# Mutating a minibinder against a bacterial DNA methyltransferase

The target is a bacterial methylated-DNA--protein-cysteine methyltransferase, an enzyme that repairs alkylated DNA.

Target sequence: MKSLYTVMPSPLGAVTIQANDQGLLGIWFETCTTKPDDLGERDDQHAVLSQTVTQLEEYFSGLRNEFDLPLAATGTDFQTQVWHALTTIPYGETWSYQDLANAIGNPKAVRAVGLANGKNPISIVVPCHRVIGKSGKLTGYAGGVERKQRLLALEKGSPL

Starting 64-residue binder: RVNIRGASEIYLAYLQRGEDAHAERLFRVFDRRTRRRLARLMRRLSRSGEFAGLRAEVERLIAQ

The predicted pose of the binder on its target:
Amino acid sequence: MKSLYTVMPSPLGAVTIQANDQGLLGIWFETCTTKPDDLGERDDQHAVLSQTVTQLEEYFSGLRNEFDLPLAATGTDFQTQVWHALTTIPYGETWSYQDLANAIGNPKAVRAVGLANGKNPISIVVPCHRVIGKSGKLTGYAGGVERKQRLLALEKGSPL
Amino acid sequence: RVNIRGASEIYLAYLQRGEDAHAERLFRVFDRRTRRRLARLMRRLSRSGEFAGLRAEVERLIAQ
Repeated sequence: MKSLYTVMPSPLGAVTIQANDQGLLGIWFETCTTKPDDLGERDDQHAVLSQTVTQLEEYFSGLRNEFDLPLAATGTDFQTQVWHALTTIPYGETWSYQDLANAIGNPKAVRAVGLANGKNPISIVVPCHRVIGKSGKLTGYAGGVERKQRLLALEKGSPL
Repeated sequence: RVNIRGASEIYLAYLQRGEDAHAERLFRVFDRRTRRRLARLMRRLSRSGEFAGLRAEVERLIAQ
């Protein structure tokens, strides 16, 4: 399937969005470690890409708490299970890595869920930023710990 | 519920890219009270820092 991409501005820097005919493949800040080298062709008019831009603009403006976008990111069965569980973490809430492991029915897999969380290709919409260490420490985020802090602050009603 | 800082920074970023029409469409969806709050912050942010030099663009946007 042919992949397409667009780029939008955000308060946290430029955001690259990638999709195919099945749905959204990725959302990355400029420095995300999970961003692929080959994004496909730029197409600012593609329906899924433009829907994503609109919903992210609303999210950063405080007008949207939940996303309504088709997701098509691929990964191992375990990664996909973890990423699906992430989408159930409510806006403004956080889970521990243990909570995430429990949610997928594998309470012993705390390190493995942490690794899968860090490999999340769809920033914000799949809310891996909502998972934090038990002590409240922010660990691992593909877009950097500072961006993770700012996303959590936004969701608690603080200015960016 | 509007995040005035978040919205203002998105508009300034679009203006910085020369996408004035897009910024106008986004700005237009807000009521007069919210637009006044956005205008005050965008003017302040256009004086220094990463958005320095966008004052004319901001004033054109606000005048819409």

The target site includes a strand and loop from V7 to A14, a helix carrying V53, E57, F60 and S61, and the C-terminal region around L160. All structures and binding effects here are computed, not measured. Each round tests a binder mutation against the parent, the best design so far.

## Round 1: R17→Y

R17→Y is computed to be strongly unfavorable. In binder helix 1, R17 hydrogen-bonds to the target's V7 backbone and rests on P9, though near the like-charged R42. Tyrosine removes that charge but yields no reliable pose, leaving the cause uncertain. The parent stays.

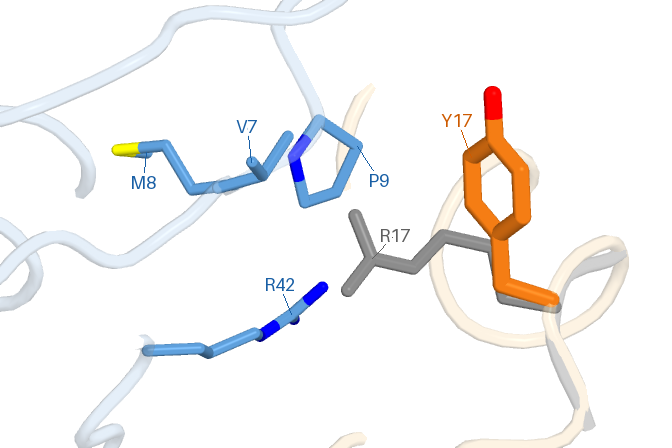
R17→Y overlaid on the parent's pose, with the old side chain gray, the new one orange and target V7, M8, P9 and R42 blue. The close-ups each come from a single predicted structure, whose polar contacts are dashed; the text follows the consensus of the predictions, so the two can differ.

## Round 2: H22→N

H22→N is expected to enhance affinity. In helix 2, histidine hydrogen-bonds to target E57, while asparagine makes no lasting contact. Binder I10 loses its packing against E57, but binder R25 gains a salt bridge to it. Arginine plausibly suits this carboxylate better than histidine does. N22 is carried forward.

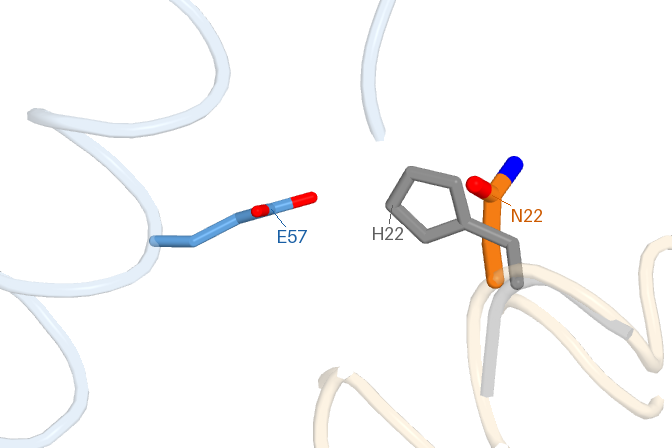
H22→N with target E57.

## Round 3: V2→Y

The V2→Y variant is a poorer predicted binder. Valine, in the N-terminal loop, grazes target S61 and L63; tyrosine grazes only S61. Binder N3 loses its hydrogen bond to the target's S158 backbone, and binder R5 leaves target L160, suggesting that the loop shifts. V2 stays.

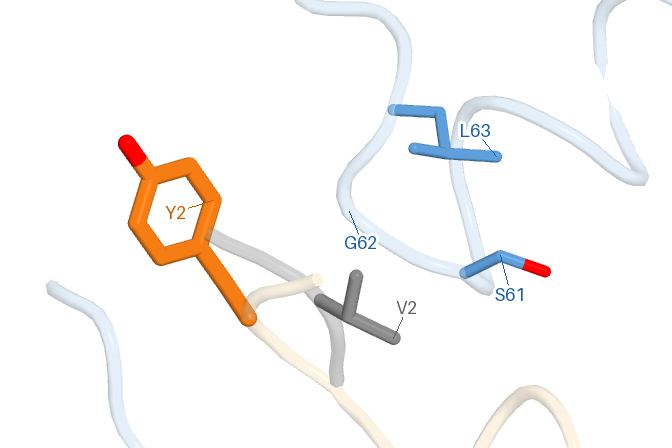
V2→Y with target S61, G62 and L63.

## Round 4: R17→Y

On the N22 parent, R17→Y is again expected to reduce affinity sharply. Here the arginine is notable only for lying near target R42, yet tyrosine leaves the model unable to place the binder reliably. Removing a possible repulsion is evidently not enough, and the mutation is dropped.

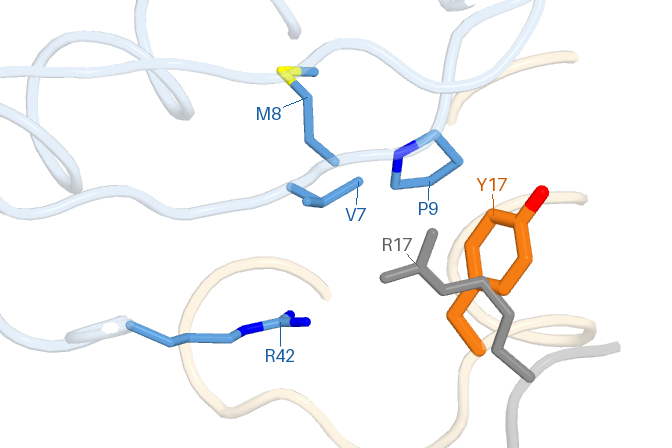
R17→Y superposed on the parent's pose, with target V7, M8, P9 and R42.

## Round 5: A13→G

A13→G gives a much better predicted binder. Alanine in helix 1 sits against target P9, which glycine only brushes. Meanwhile, binder I10 regains target E57 and binder R17 packs against M8. Glycine usually costs helix stability, but losing the methyl may let this helix settle closer. G13 joins the parent.

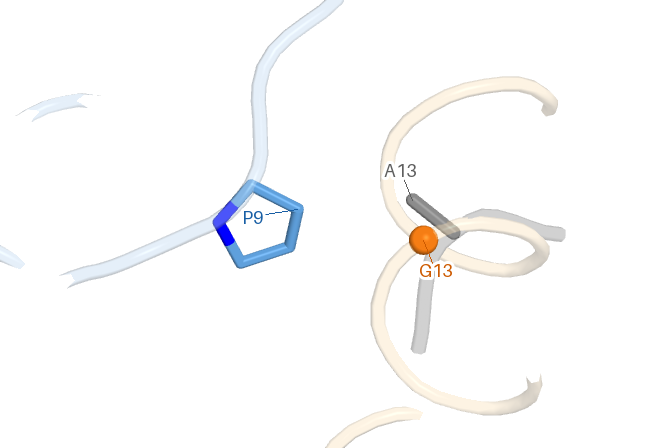
A13→G with target P9.

## Round 6: T34→I

T34→I is computed to be highly unfavorable and is discarded. This helix 3 threonine has no persistent target contact, yet the isoleucine variant lacks a dependable pose. The contacts offer no explanation.

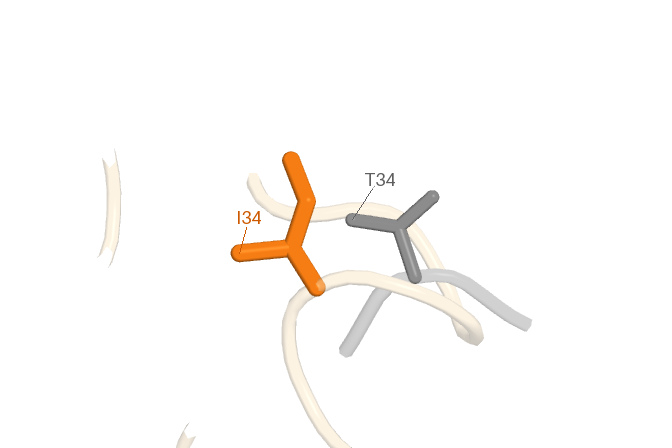
T34→I overlaid on the parent's pose, with no target residue near enough to draw.

## Round 7: G6→Y

With G6→Y, predicted affinity falls steeply. The helix 1 glycine lightly touches target P11, F60 and L160. Tyrosine could in principle offer these nonpolar residues more surface, but no trustworthy pose emerges to show how it sits. G6 remains.

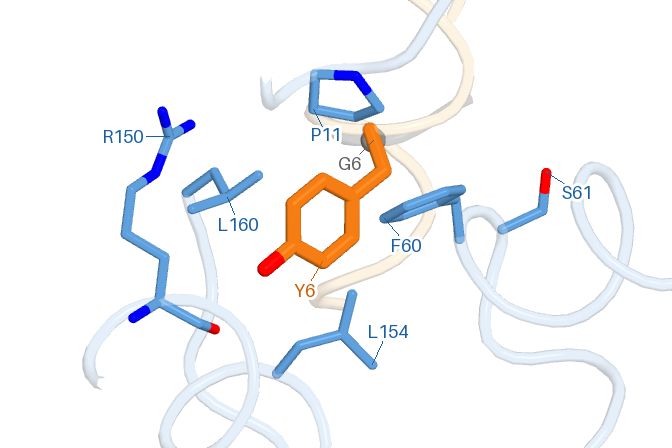
G6→Y placed on the parent's pose, with target P11, F60, S61, R150, L154 and L160.

## Round 8: R25→H

R25→H makes a far poorer predicted binder. The helix 2 arginine forms a salt bridge with target E57, while the variant's pose is uncertain. Histidine, shorter and mostly neutral, probably cannot replace that pairing. R25 is kept.

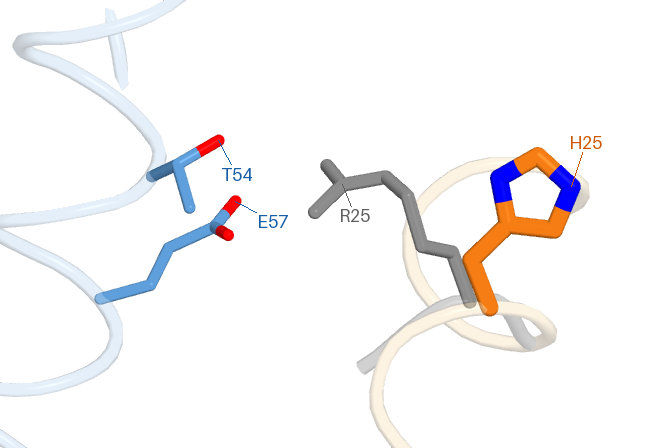
R25→H overlaid on the parent's pose, with target T54 and E57.

## Round 9: Y14→I

Y14→I is expected to reduce affinity greatly. From helix 1, tyrosine lies against target P9 and E57 and hydrogen-bonds to E57. Isoleucine has neither ring nor hydroxyl, and either loss could explain why it gives no convincing pose. The parent is unchanged.

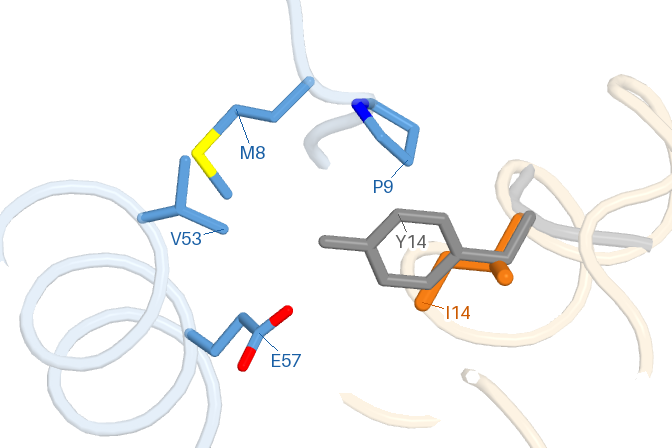
Y14→I superposed on the parent's pose, with target M8, P9, V53 and E57.

## Round 10: V2→N

V2→N is computed to be very unfavorable and is set aside. Valine's light touch on target S61 and L63 hardly explains why asparagine has no reliable pose. Since tyrosine also fares worse, valine may help shape the loop.

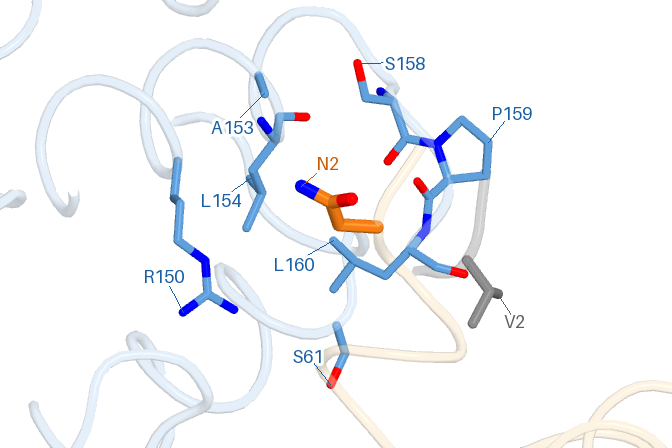
V2→N placed on the parent's pose, with target S61, R150, A153, L154, S158, P159 and L160.

## Round 11: A7→L

The A7→L variant is a much poorer predicted binder. Alanine in helix 1 fits against target S61, whereas leucine leaves the binding pose in doubt. The gap may be too narrow for a larger side chain. A7 stays.

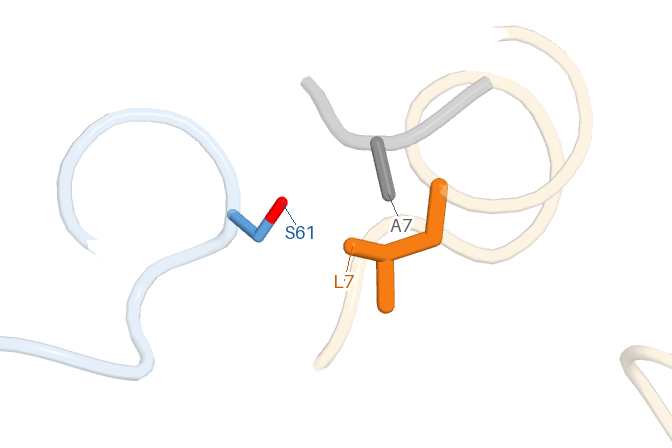
A7→L with target S61.

## Round 12: R17→W

R17→W is computed to be favorable. Tryptophan gives up arginine's hydrogen bond to the target's V7 backbone, but keeps the packing on V7, M8 and P9, reaches A14 and removes the like charge near R42.

Tyrosine also removes that charge, so the broad indole's fit on this nonpolar strand is a likelier explanation. However, tyrosine was tried only before G13, so the comparison is imperfect. W17 is adopted.

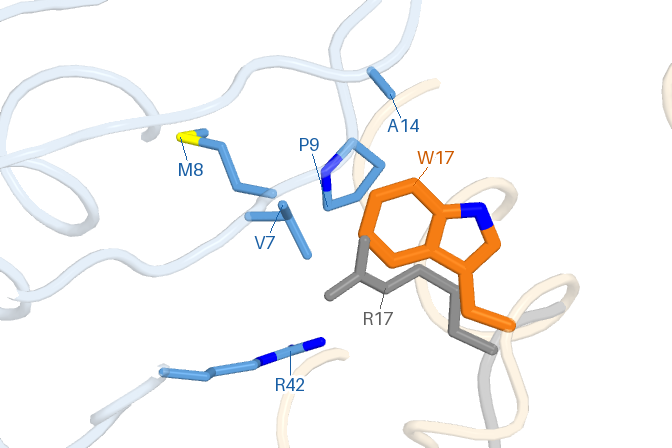
R17→W with target V7, M8, P9, A14 and R42.

## Round 13: V29→K

V29→K leaves predicted affinity essentially unchanged. The helix 2 valine has no stable target contact, and lysine merely skims target E58. Opposite charges in such loose contact appear to add little. The parent keeps V29.

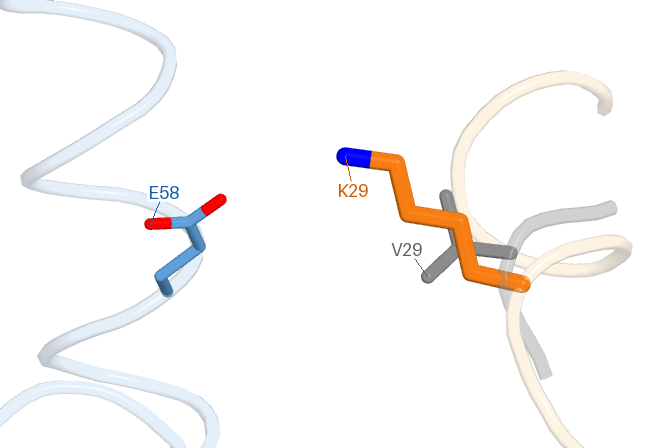
V29→K with target E58.

## Round 14: Y11→I

Y11→I yields a better predicted binder. Neither residue at this helix 1 position holds a contact with the target, but binder F30 now packs against target S61. The benefit is presumably indirect, perhaps through repacking within the binder. I11 enters the parent.

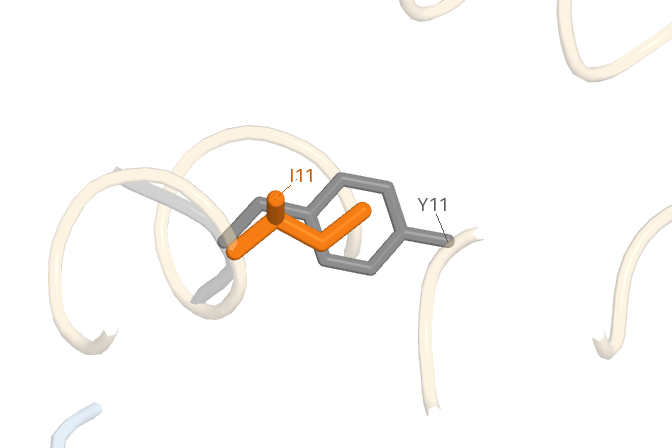
Y11→I, with no target residue near enough to draw.

## Round 15: F30→V

F30→V is expected to reduce affinity. Phenylalanine reaches target S61 from the loop after helix 2, and valine, probably too short, loses that contact. Binder N3 regains its hydrogen bond to the target's S158 backbone and binder Y14 packs against E57, but these gains do not compensate. F30 is retained.

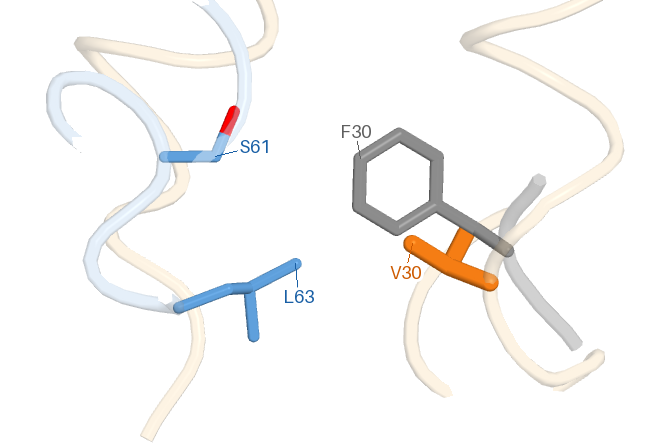
F30→V with target S61 and L63.

## Round 16: R25→Q

For R25→Q, the computed effect is strongly unfavorable. Arginine's salt bridge to target E57 disappears, and neutral glutamine finds no lasting partner. Together with histidine, this points to a need for a long, positive side chain. R25 stays.

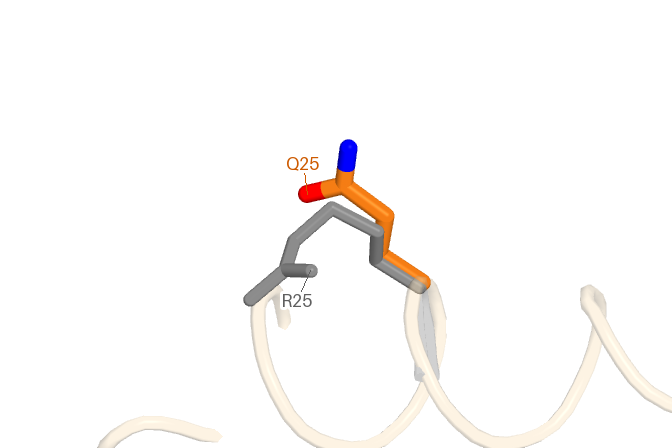
R25→Q with the old binder laid onto the new pose and no target residue near enough to draw.

## Round 17: G6→W

G6→W is computed to be roughly neutral. Where glycine grazes target P11, F60 and L160, tryptophan packs against P11, L12, F60, R150 and L154, and binder N3 gains contact with L154. Bulk can therefore fit, despite tyrosine's result on an earlier parent. The contacts do not explain why the added packing brings no predicted gain. G6 is kept.

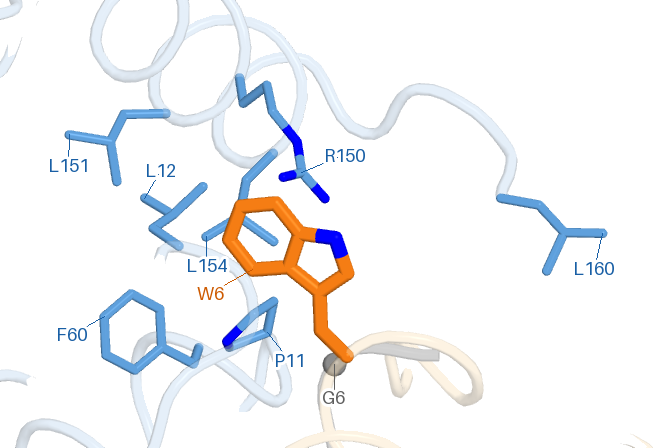
G6→W with target P11, L12, F60, R150, L151, L154 and L160.

## The final design

The best design is the round 14 variant, carrying Y11→I, A13→G, R17→W and H22→N. It is a far better predicted binder than the start, with a confidently modelled interface.

Final sequence: RVNIRGASEIILGYLQWGEDANAERLFRVFDRRTRRRLARLMRRLSRSGEFAGLRAEVERLIAQ

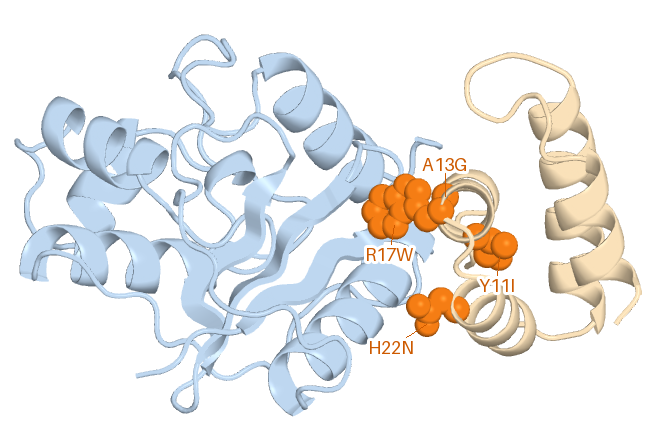
The final complex, with the target pale blue, the binder pale orange and side chains that differ from the start as orange spheres.

## What this target wants

The predictions favor a closely fitted helix 1: small A7 against target S61, glycine at 13 beside P9, and tryptophan at 17 across the V7–P9 strand and A14. Target E57 is best served by binder Y14's hydrogen bond and R25's salt bridge, while binder F30's ring rests on S61. Binder N22 and I11 seem to help indirectly.

Other modelled contacts were never tested by mutation. Binder N3 pairs with the S61 backbone, R5 meets L160, E9 meets P11, I10 packs against P11, E57 and F60, L26 lies against E57, and E19 forms a salt bridge with R42.

The predictions argue against leucine at binder position 7, tyrosine at 2, 6 or 17, asparagine at 2, isoleucine at 14 or 34, valine at 30, and losing the charge at 25. Extra contact alone, as with W6 or K29, is not expected to enhance affinity.